Researcher: The target is the ribosome-associated translation inhibitor RaiA, from the Bacteroidota/Chlorobiota group: MQTKITFRHLKSRQDLQEAALDAIKKFERFSDLISSASVEFTADSKNKVQFTLVVNGDTLIVEESSEDFLKSLRGATDKMVRQLKKHKAKLIERN

The starting binder is a nanobody: QVQLQESGGGLVQAGGSLRLSCAASGNKFEGSLMGWYRQAPGKEREFVAAITRGGGAYYADSVKGRFTISRDNAKNTVYLQMNSLKPEDTAVYYCASFFFDYWGQGTQVTVSS

Here is the predicted structure of the unmutated complex.
Amino acid sequence: MQTKITFRHLKSRQDLQEAALDAIKKFERFSDLISSASVEFTADSKNKVQFTLVVNGDTLIVEESSEDFLKSLRGATDKMVRQLKKHKAKLIERN
Amino acid sequence: QVQLQESGGGLVQAGGSLRLSCAASGNKFEGSLMGWYRQAPGKEREFVAAITRGGGAYYADSVKGRFTISRDNAKNTVYLQMNSLKPEDTAVYYCASFFFDYWGQGTQVTVSS
């Protein structure tokens, strides 16, 4: 699985990189078909975290904004877990 | 499997201090983000503080400068030092892993005026 972590409008931060990698480890518990995972941290009026995963050729995208990057990361992680479960259920149903 | 147990809550006067502890049992919590959350009656659970494995700390604006999160990886314990407590800080405080796979049962903090 390929991993990319990007920072927009802020310098890269090791603590956020570690947190993003932990989130990606969580996603792997819900799917073994993830070919790439991208995380983008954006510092604007709010602190945004976006995940983009390629799962079995499909692209899943979620985002969360809040006053804090770790809060946003948790919210985005929860959204992606829901998307991974939904994606897996659709694959099982079609097969 | 990780089990989390909070302690150190109680009744304290405004301006006072408390130190919460969160002990992990069953294994270690290295490699995981750990955090503190709180929930006041009739409100949604809100983020308080988080700490990375390497010690990088994050705080909600409402507690910044008053609360300090720390961890002792050798003891598998996370701490929340709460200073200059206000009645608004009254809540059940929860320790949790970042993945929400592991939550403590909570410890009550009550700050009287």

Where is the site?

Modeller: It is mostly helical, running from Arg13 to Arg29 and from Leu70 to Thr77 of the target, with charged residues around nonpolar ones such as Ala19, Ala23, Leu70 and Leu73. Numbering is sequential along each chain, not by an antibody scheme. All structures and binding effects here are computed, not measured in a laboratory.

Researcher: The starting nanobody has no reliable pose, so its Phe29, in CDR1, has no assignable contacts. Does F29S improve affinity?

Modeller: Yes, predicted affinity improves, and this becomes the parent sequence, the best so far and the basis for the next replacement. Ser29 only grazes the target's Lys25, too little to explain the gain.

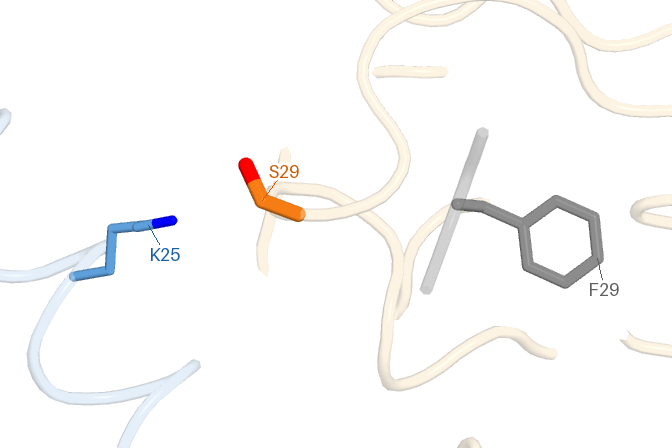
F29S near the target's Lys25, with the old binder laid onto the new pose; close-ups show old side chains gray, new ones orange and target residues blue. Only one of the repeated predictions is pictured each time, with dashes for its possible hydrogen bonds; the description keeps to bonds found in a majority of the models.

Researcher: The binder's Leu33, in CDR1, rests against the target's Leu70. With L33Y, is binding tighter, looser or the same?

Modeller: Looser, the model predicts, with no dependable pose. Tyrosine may be too bulky for the space leucine fills.

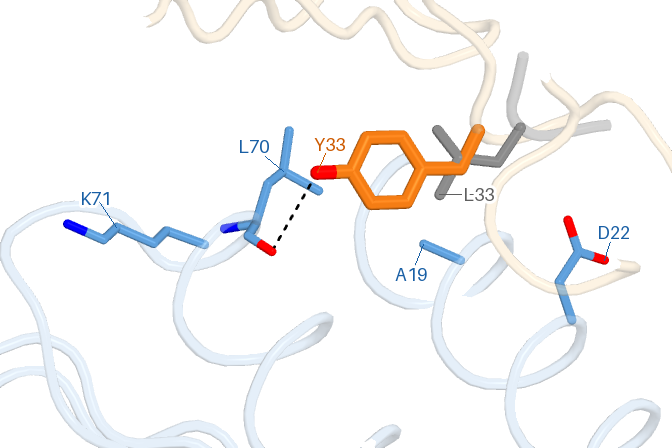
L33Y with the target's Ala19, Asp22, Leu70 and Lys71.

Researcher: Gly56, in the binder's CDR2, brushes the target's Asp15. How do you rate G56D?

Modeller: Very harmful, by prediction, and the pose becomes uncertain. The new carboxylate may repel Asp15, or the loop may need glycine's flexibility.

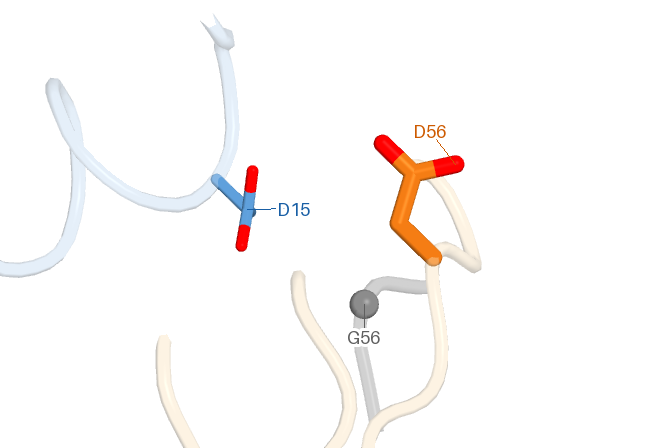
G56D with the target's Asp15.

Researcher: Phe99, in the binder's CDR3, lies against the target's Asp22, Ala23, Lys26, Leu73 and Thr77, with a backbone hydrogen bond to Lys26. Does F99D hold the target more firmly?

Modeller: No, far less firmly in the prediction, with no settled pose. A short, charged side chain probably cannot replace a ring spanning both helices.

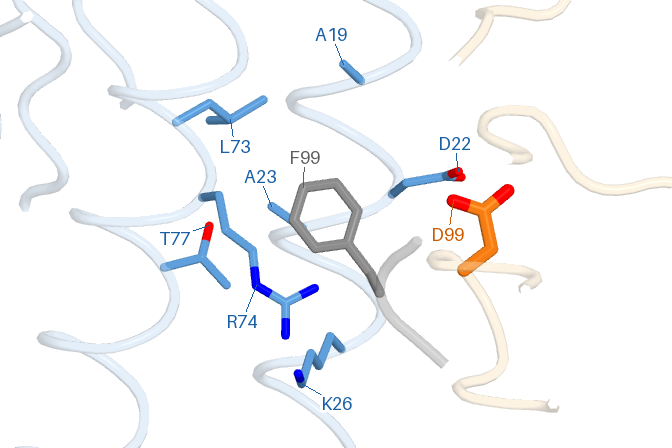
F99D laid onto the earlier pose, with the target's Asp22, Ala23, Lys26, Leu73 and Thr77.

Researcher: Back at the binder's Leu33, which touches Leu70, does the L33N mutant bind less or more avidly?

Modeller: Much less avidly, the model suggests, and it has no reliable pose. Asparagine is near leucine in size but polar, so nonpolar contact seems to matter.

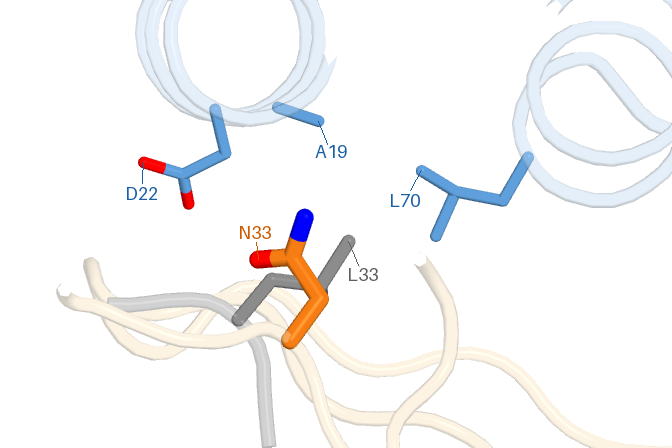
L33N with the target's Ala19, Asp22 and Leu70.

Researcher: Does L33W, at that same contact with Leu70, improve affinity?

Modeller: No, predicted affinity drops. Tryptophan reaches the target's Ala19, Leu70 and Leu73, but the binder's Thr52 loses its packing on Asp15. As with tyrosine, extra bulk may disturb the fit.

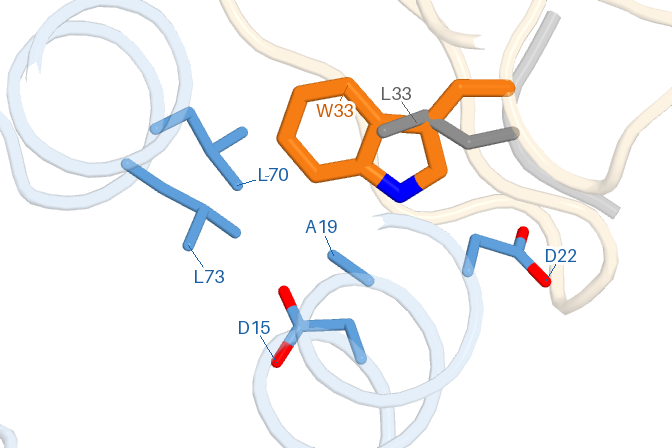
L33W with the target's Asp15, Ala19, Leu70 and Leu73.

Researcher: What is the verdict on F99R, replacing the binder's ring that spans both helices?

Modeller: Much looser in the model, with no trustworthy pose. Neither charge suits this position, probably because it faces the nonpolar Ala23 and Leu73.

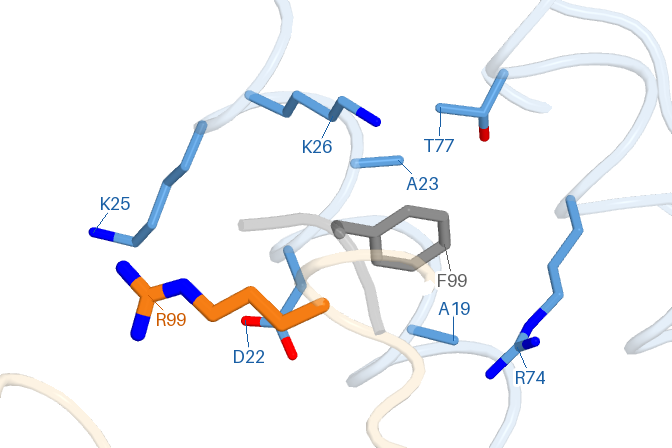
F99R with the target's Asp22, Ala23, Lys26, Arg74 and Thr77.

Researcher: The binder's Glu30, in CDR1, makes no lasting target contact. How do you rate E30F?

Modeller: Predicted to be about neutral, so the parent sequence stays. Phe30 makes no lasting contact either. Changes elsewhere may cancel: for instance, the binder's Arg53 gains a salt bridge to Glu18 while its Tyr37 loses a hydrogen bond to Arg74.

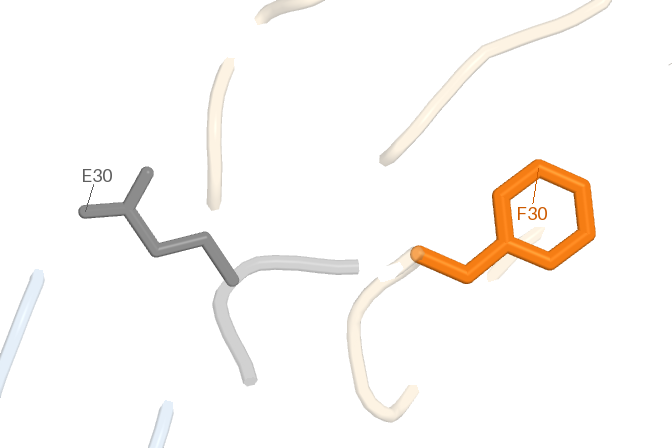
E30F, with the old binder laid onto the new pose and no target residue close enough to draw.

Researcher: The binder's Lys28, in CDR1, has no stable contact, while its Phe98, in CDR3, packs against the target's Arg74 and forms a backbone hydrogen bond with it. Is the target held more firmly with K28I/F98Y?

Modeller: Yes, far more firmly by prediction, and both enter the parent sequence. Ile28 makes no stable contact. Tyr98 keeps the Arg74 interactions, packs against Leu70 and hydrogen-bonds to its backbone. The binder's Thr52 gains a hydrogen bond to Glu18, while its Leu33 leaves Leu70. The added hydroxyl is a plausible cause, but neither replacement appears alone, so credit cannot be assigned.

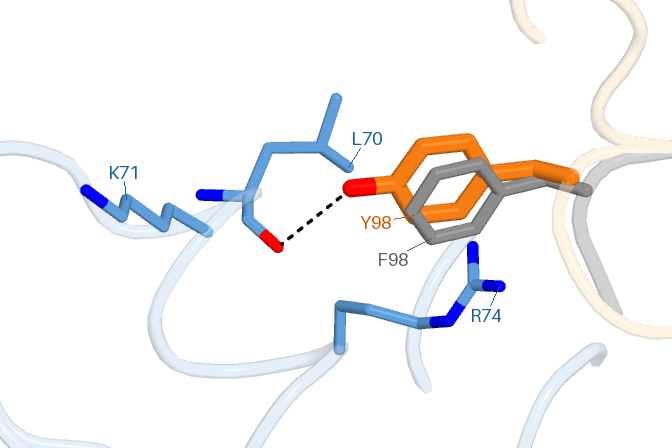
F98Y with the target's Leu70, Lys71 and Arg74.

Researcher: The binder's Tyr58, in CDR2, hydrogen-bonds to the target's Asp15 and packs against Asp15 and Leu70. Does Y58F bind less or more avidly?

Modeller: More avidly, the model predicts, so it joins the parent sequence. Phe58 gives up the hydrogen bond but keeps the packing and adds Leu16. The binder's Phe47 now meets Leu70, and its Leu33 packs against Asp22. A plain ring probably sits better between the target's leucines.

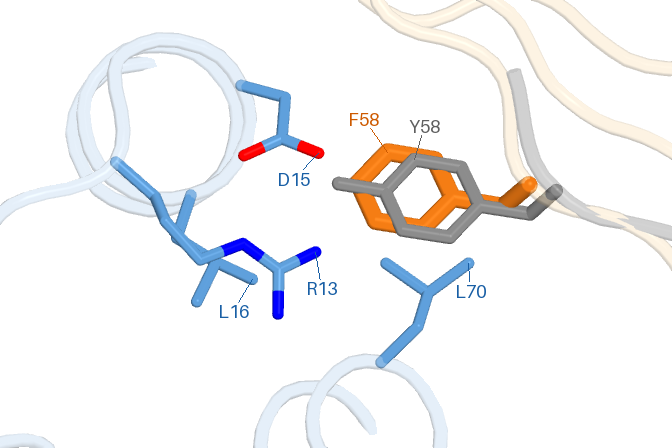
Y58F with the target's Arg13, Asp15, Leu16 and Leu70.

Researcher: Ser32, in the binder's CDR1, just grazes the target's Asp22. Does S32G improve affinity?

Modeller: No, predicted affinity is about steady, and Ser32 stays. Glycine grazes Asp22 too, suggesting the serine side chain contributes little.

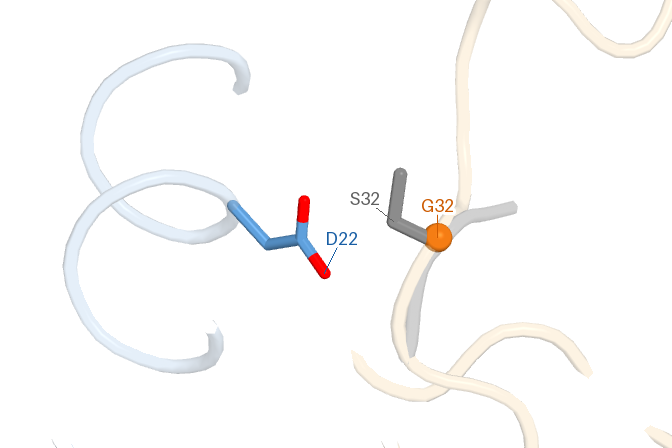
S32G with the target's Asp22.

Researcher: The binder's Gly56 brushes Asp15, and its Tyr98 packs against and hydrogen-bonds to Leu70 and Arg74. What is the verdict on G56E/Y98P?

Modeller: Predicted binding is much looser. Glu56 only skims the target's Gln14, and Pro98 keeps just the backbone bond to Arg74. The binder's Leu33 and Phe47 also lose packing. The missing ring, another acid at position 56, or both could be responsible.

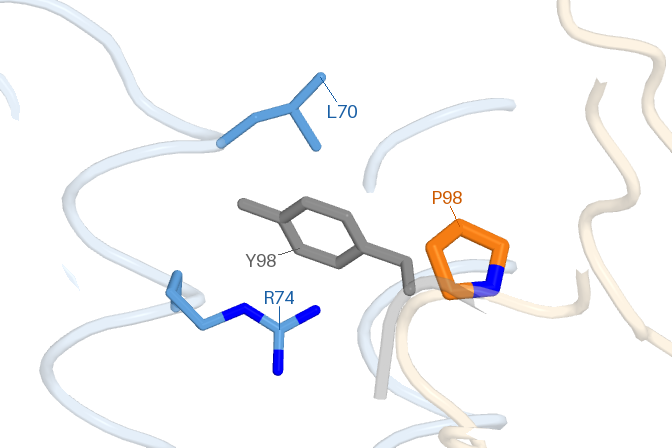
Y98P with the target's Leu70 and Arg74.

Researcher: The binder's Phe99 now packs against Asp22, Ala23, Leu73 and Thr77, keeping its backbone bond to Lys26. How do you rate F99V?

Modeller: Very harmful, in the model. The pose shifts, putting Val99 against the target's Asp22, Lys25 and Lys26 and pulling the binder's Tyr98 off Leu70. Valine is nonpolar but probably too short to bridge the helices.

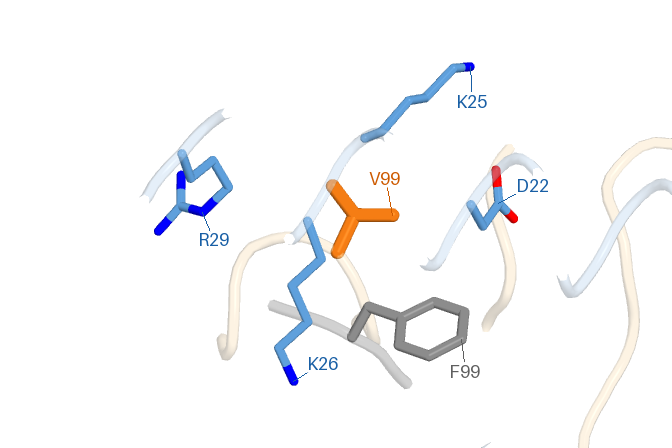
F99V, with the old binder laid onto the new pose, and the target's Asp22, Lys25, Lys26 and Arg29.

Researcher: Does Y98W, replacing the binder's tyrosine against Leu70 and Arg74, hold the target more firmly?

Modeller: No, it is predicted to hold far less firmly. Trp98 still touches Leu70 and keeps the backbone bond to Arg74, but loses the hydrogen bond to Leu70 and the packing on Arg74. Tyrosine's shape and hydroxyl seem to matter beyond aromatic character.

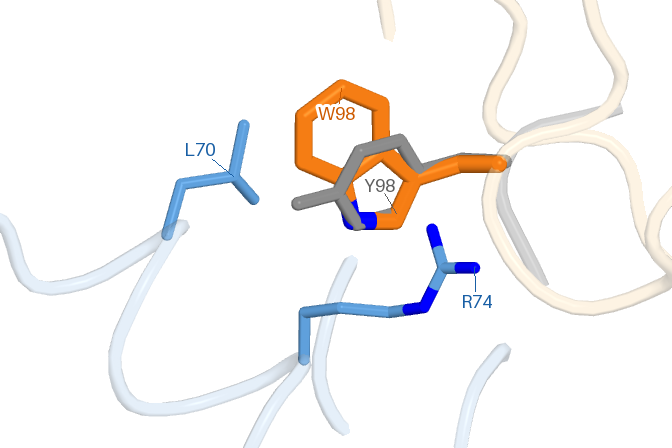
Y98W with the target's Leu70 and Arg74.

Researcher: The binder's Phe58 sits against Asp15, Leu16 and Leu70. Does the F58L mutant bind less or more avidly?

Modeller: Much less avidly, by prediction. The pose moves, leaving Leu58 against the target's Asp68, Leu70 and Lys71, and the binder's Leu33 loses Ala19 and Asp22. Leucine may lack the reach to hold Leu16 and Leu70 together.

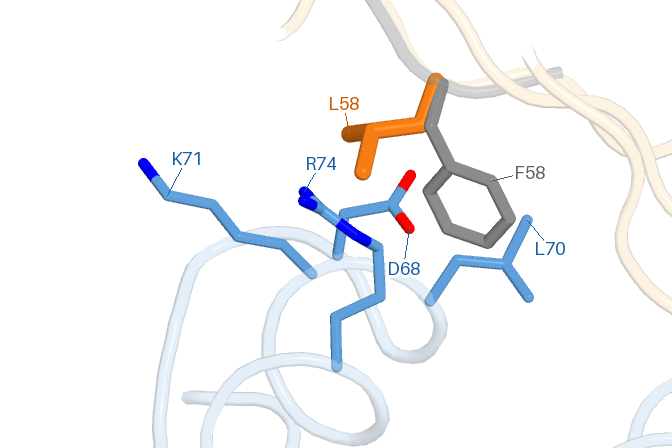
F58L, with the old binder laid onto the new pose, and the target's Asp68, Leu70, Lys71 and Arg74.

Researcher: Does F99Y, adding a hydroxyl to the binder's ring against Ala23 and Leu73, improve affinity?

Modeller: No, computed affinity drops, though less than with the other replacements here. Tyr99 hydrogen-bonds to the backbone of Ala19 and gains packing on Lys26 and Arg74, but loses Leu73. Accommodating the hydroxyl may cost that nonpolar contact.

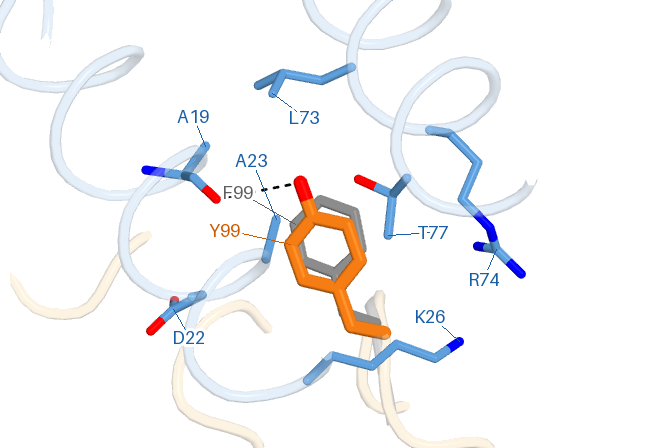
F99Y with the target's Ala19, Ala23, Lys26, Leu73 and Arg74.

Researcher: In the binder's CDR3, Phe100 lies along the target's Lys25, Lys26 and Arg29, and Tyr102 brushes Arg29. Is F100L/Y102G tighter, looser or the same?

Modeller: Far looser, the model predicts. Leu100 keeps only Arg29, Gly102 has no lasting contact, and the binder's Tyr98 loses its backbone bond to Arg74. Rings pack well along lysine and arginine side chains, and Tyr102 may support the loop, but the two effects cannot be separated.

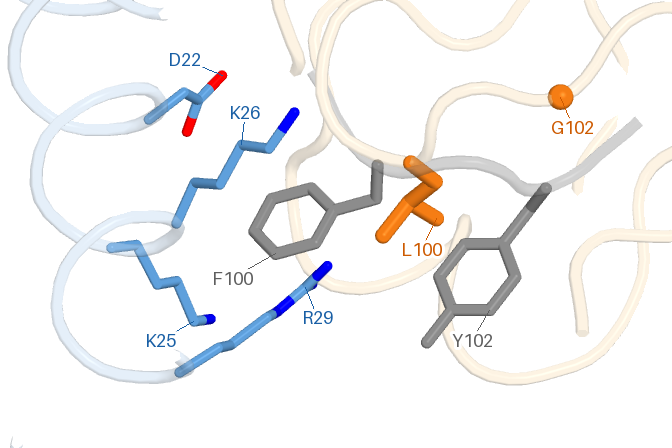
F100L/Y102G with the target's Asp22, Lys25, Lys26 and Arg29.

Researcher: How do you rate F58K, replacing the binder's ring against Asp15, Leu16 and Leu70?

Modeller: Predicted to be very harmful, with no dependable pose. Lysine could in principle pair with Asp15, but its charge probably suits the neighbouring leucines poorly.

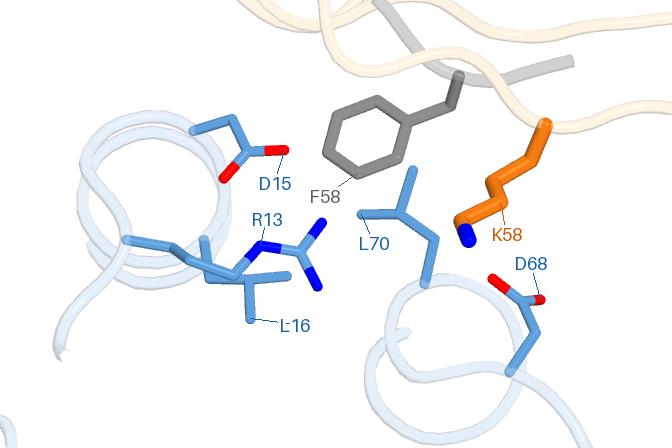
F58K with the target's Asp15, Leu16, Asp68 and Leu70.

Researcher: Which design is best overall?

Modeller: The K28I/F29S/Y58F/F98Y mutant, which has a confidently modelled interface and is predicted to bind far better than the start: QVQLQESGGGLVQAGGSLRLSCAASGNISEGSLMGWYRQAPGKEREFVAAITRGGGAFYADSVKGRFTISRDNAKNTVYLQMNSLKPEDTAVYYCASYFFDYWGQGTQVTVSS

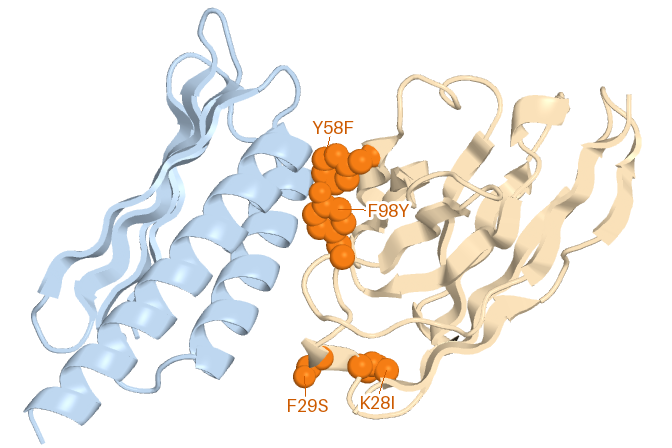
The final complex, with the target pale blue, the binder pale orange and side chains that differ from the start as orange spheres.

Researcher: What does this target want from a binder?

Modeller: The predictions favor aromatic rings matched closely to their surroundings. They prefer phenylalanine at binder position 99, between the target's Ala23 and Leu73, and at 58, against Leu16 and Leu70. At 98 they favor tyrosine, which packs on Arg74 and hydrogen-bonds to the backbone of Leu70. Phe100 covers the basic Lys25, Lys26 and Arg29, though its own contribution is not isolated.

Around these, the binder's Leu33 supplies a medium-sized nonpolar side chain against Ala19 and Asp22, Phe47 in the framework meets Leu70, and Thr52 and the Gly54 backbone hydrogen-bond to Glu18.

The predictions argue against charged or smaller aliphatic side chains at 58 and 99, tryptophan at 98, bulky or polar residues at 33, and aspartate at 56. A hydroxyl is favored only where it appears to leave the packing intact: at 58 and 99, the plain ring does better despite making one hydrogen bond fewer.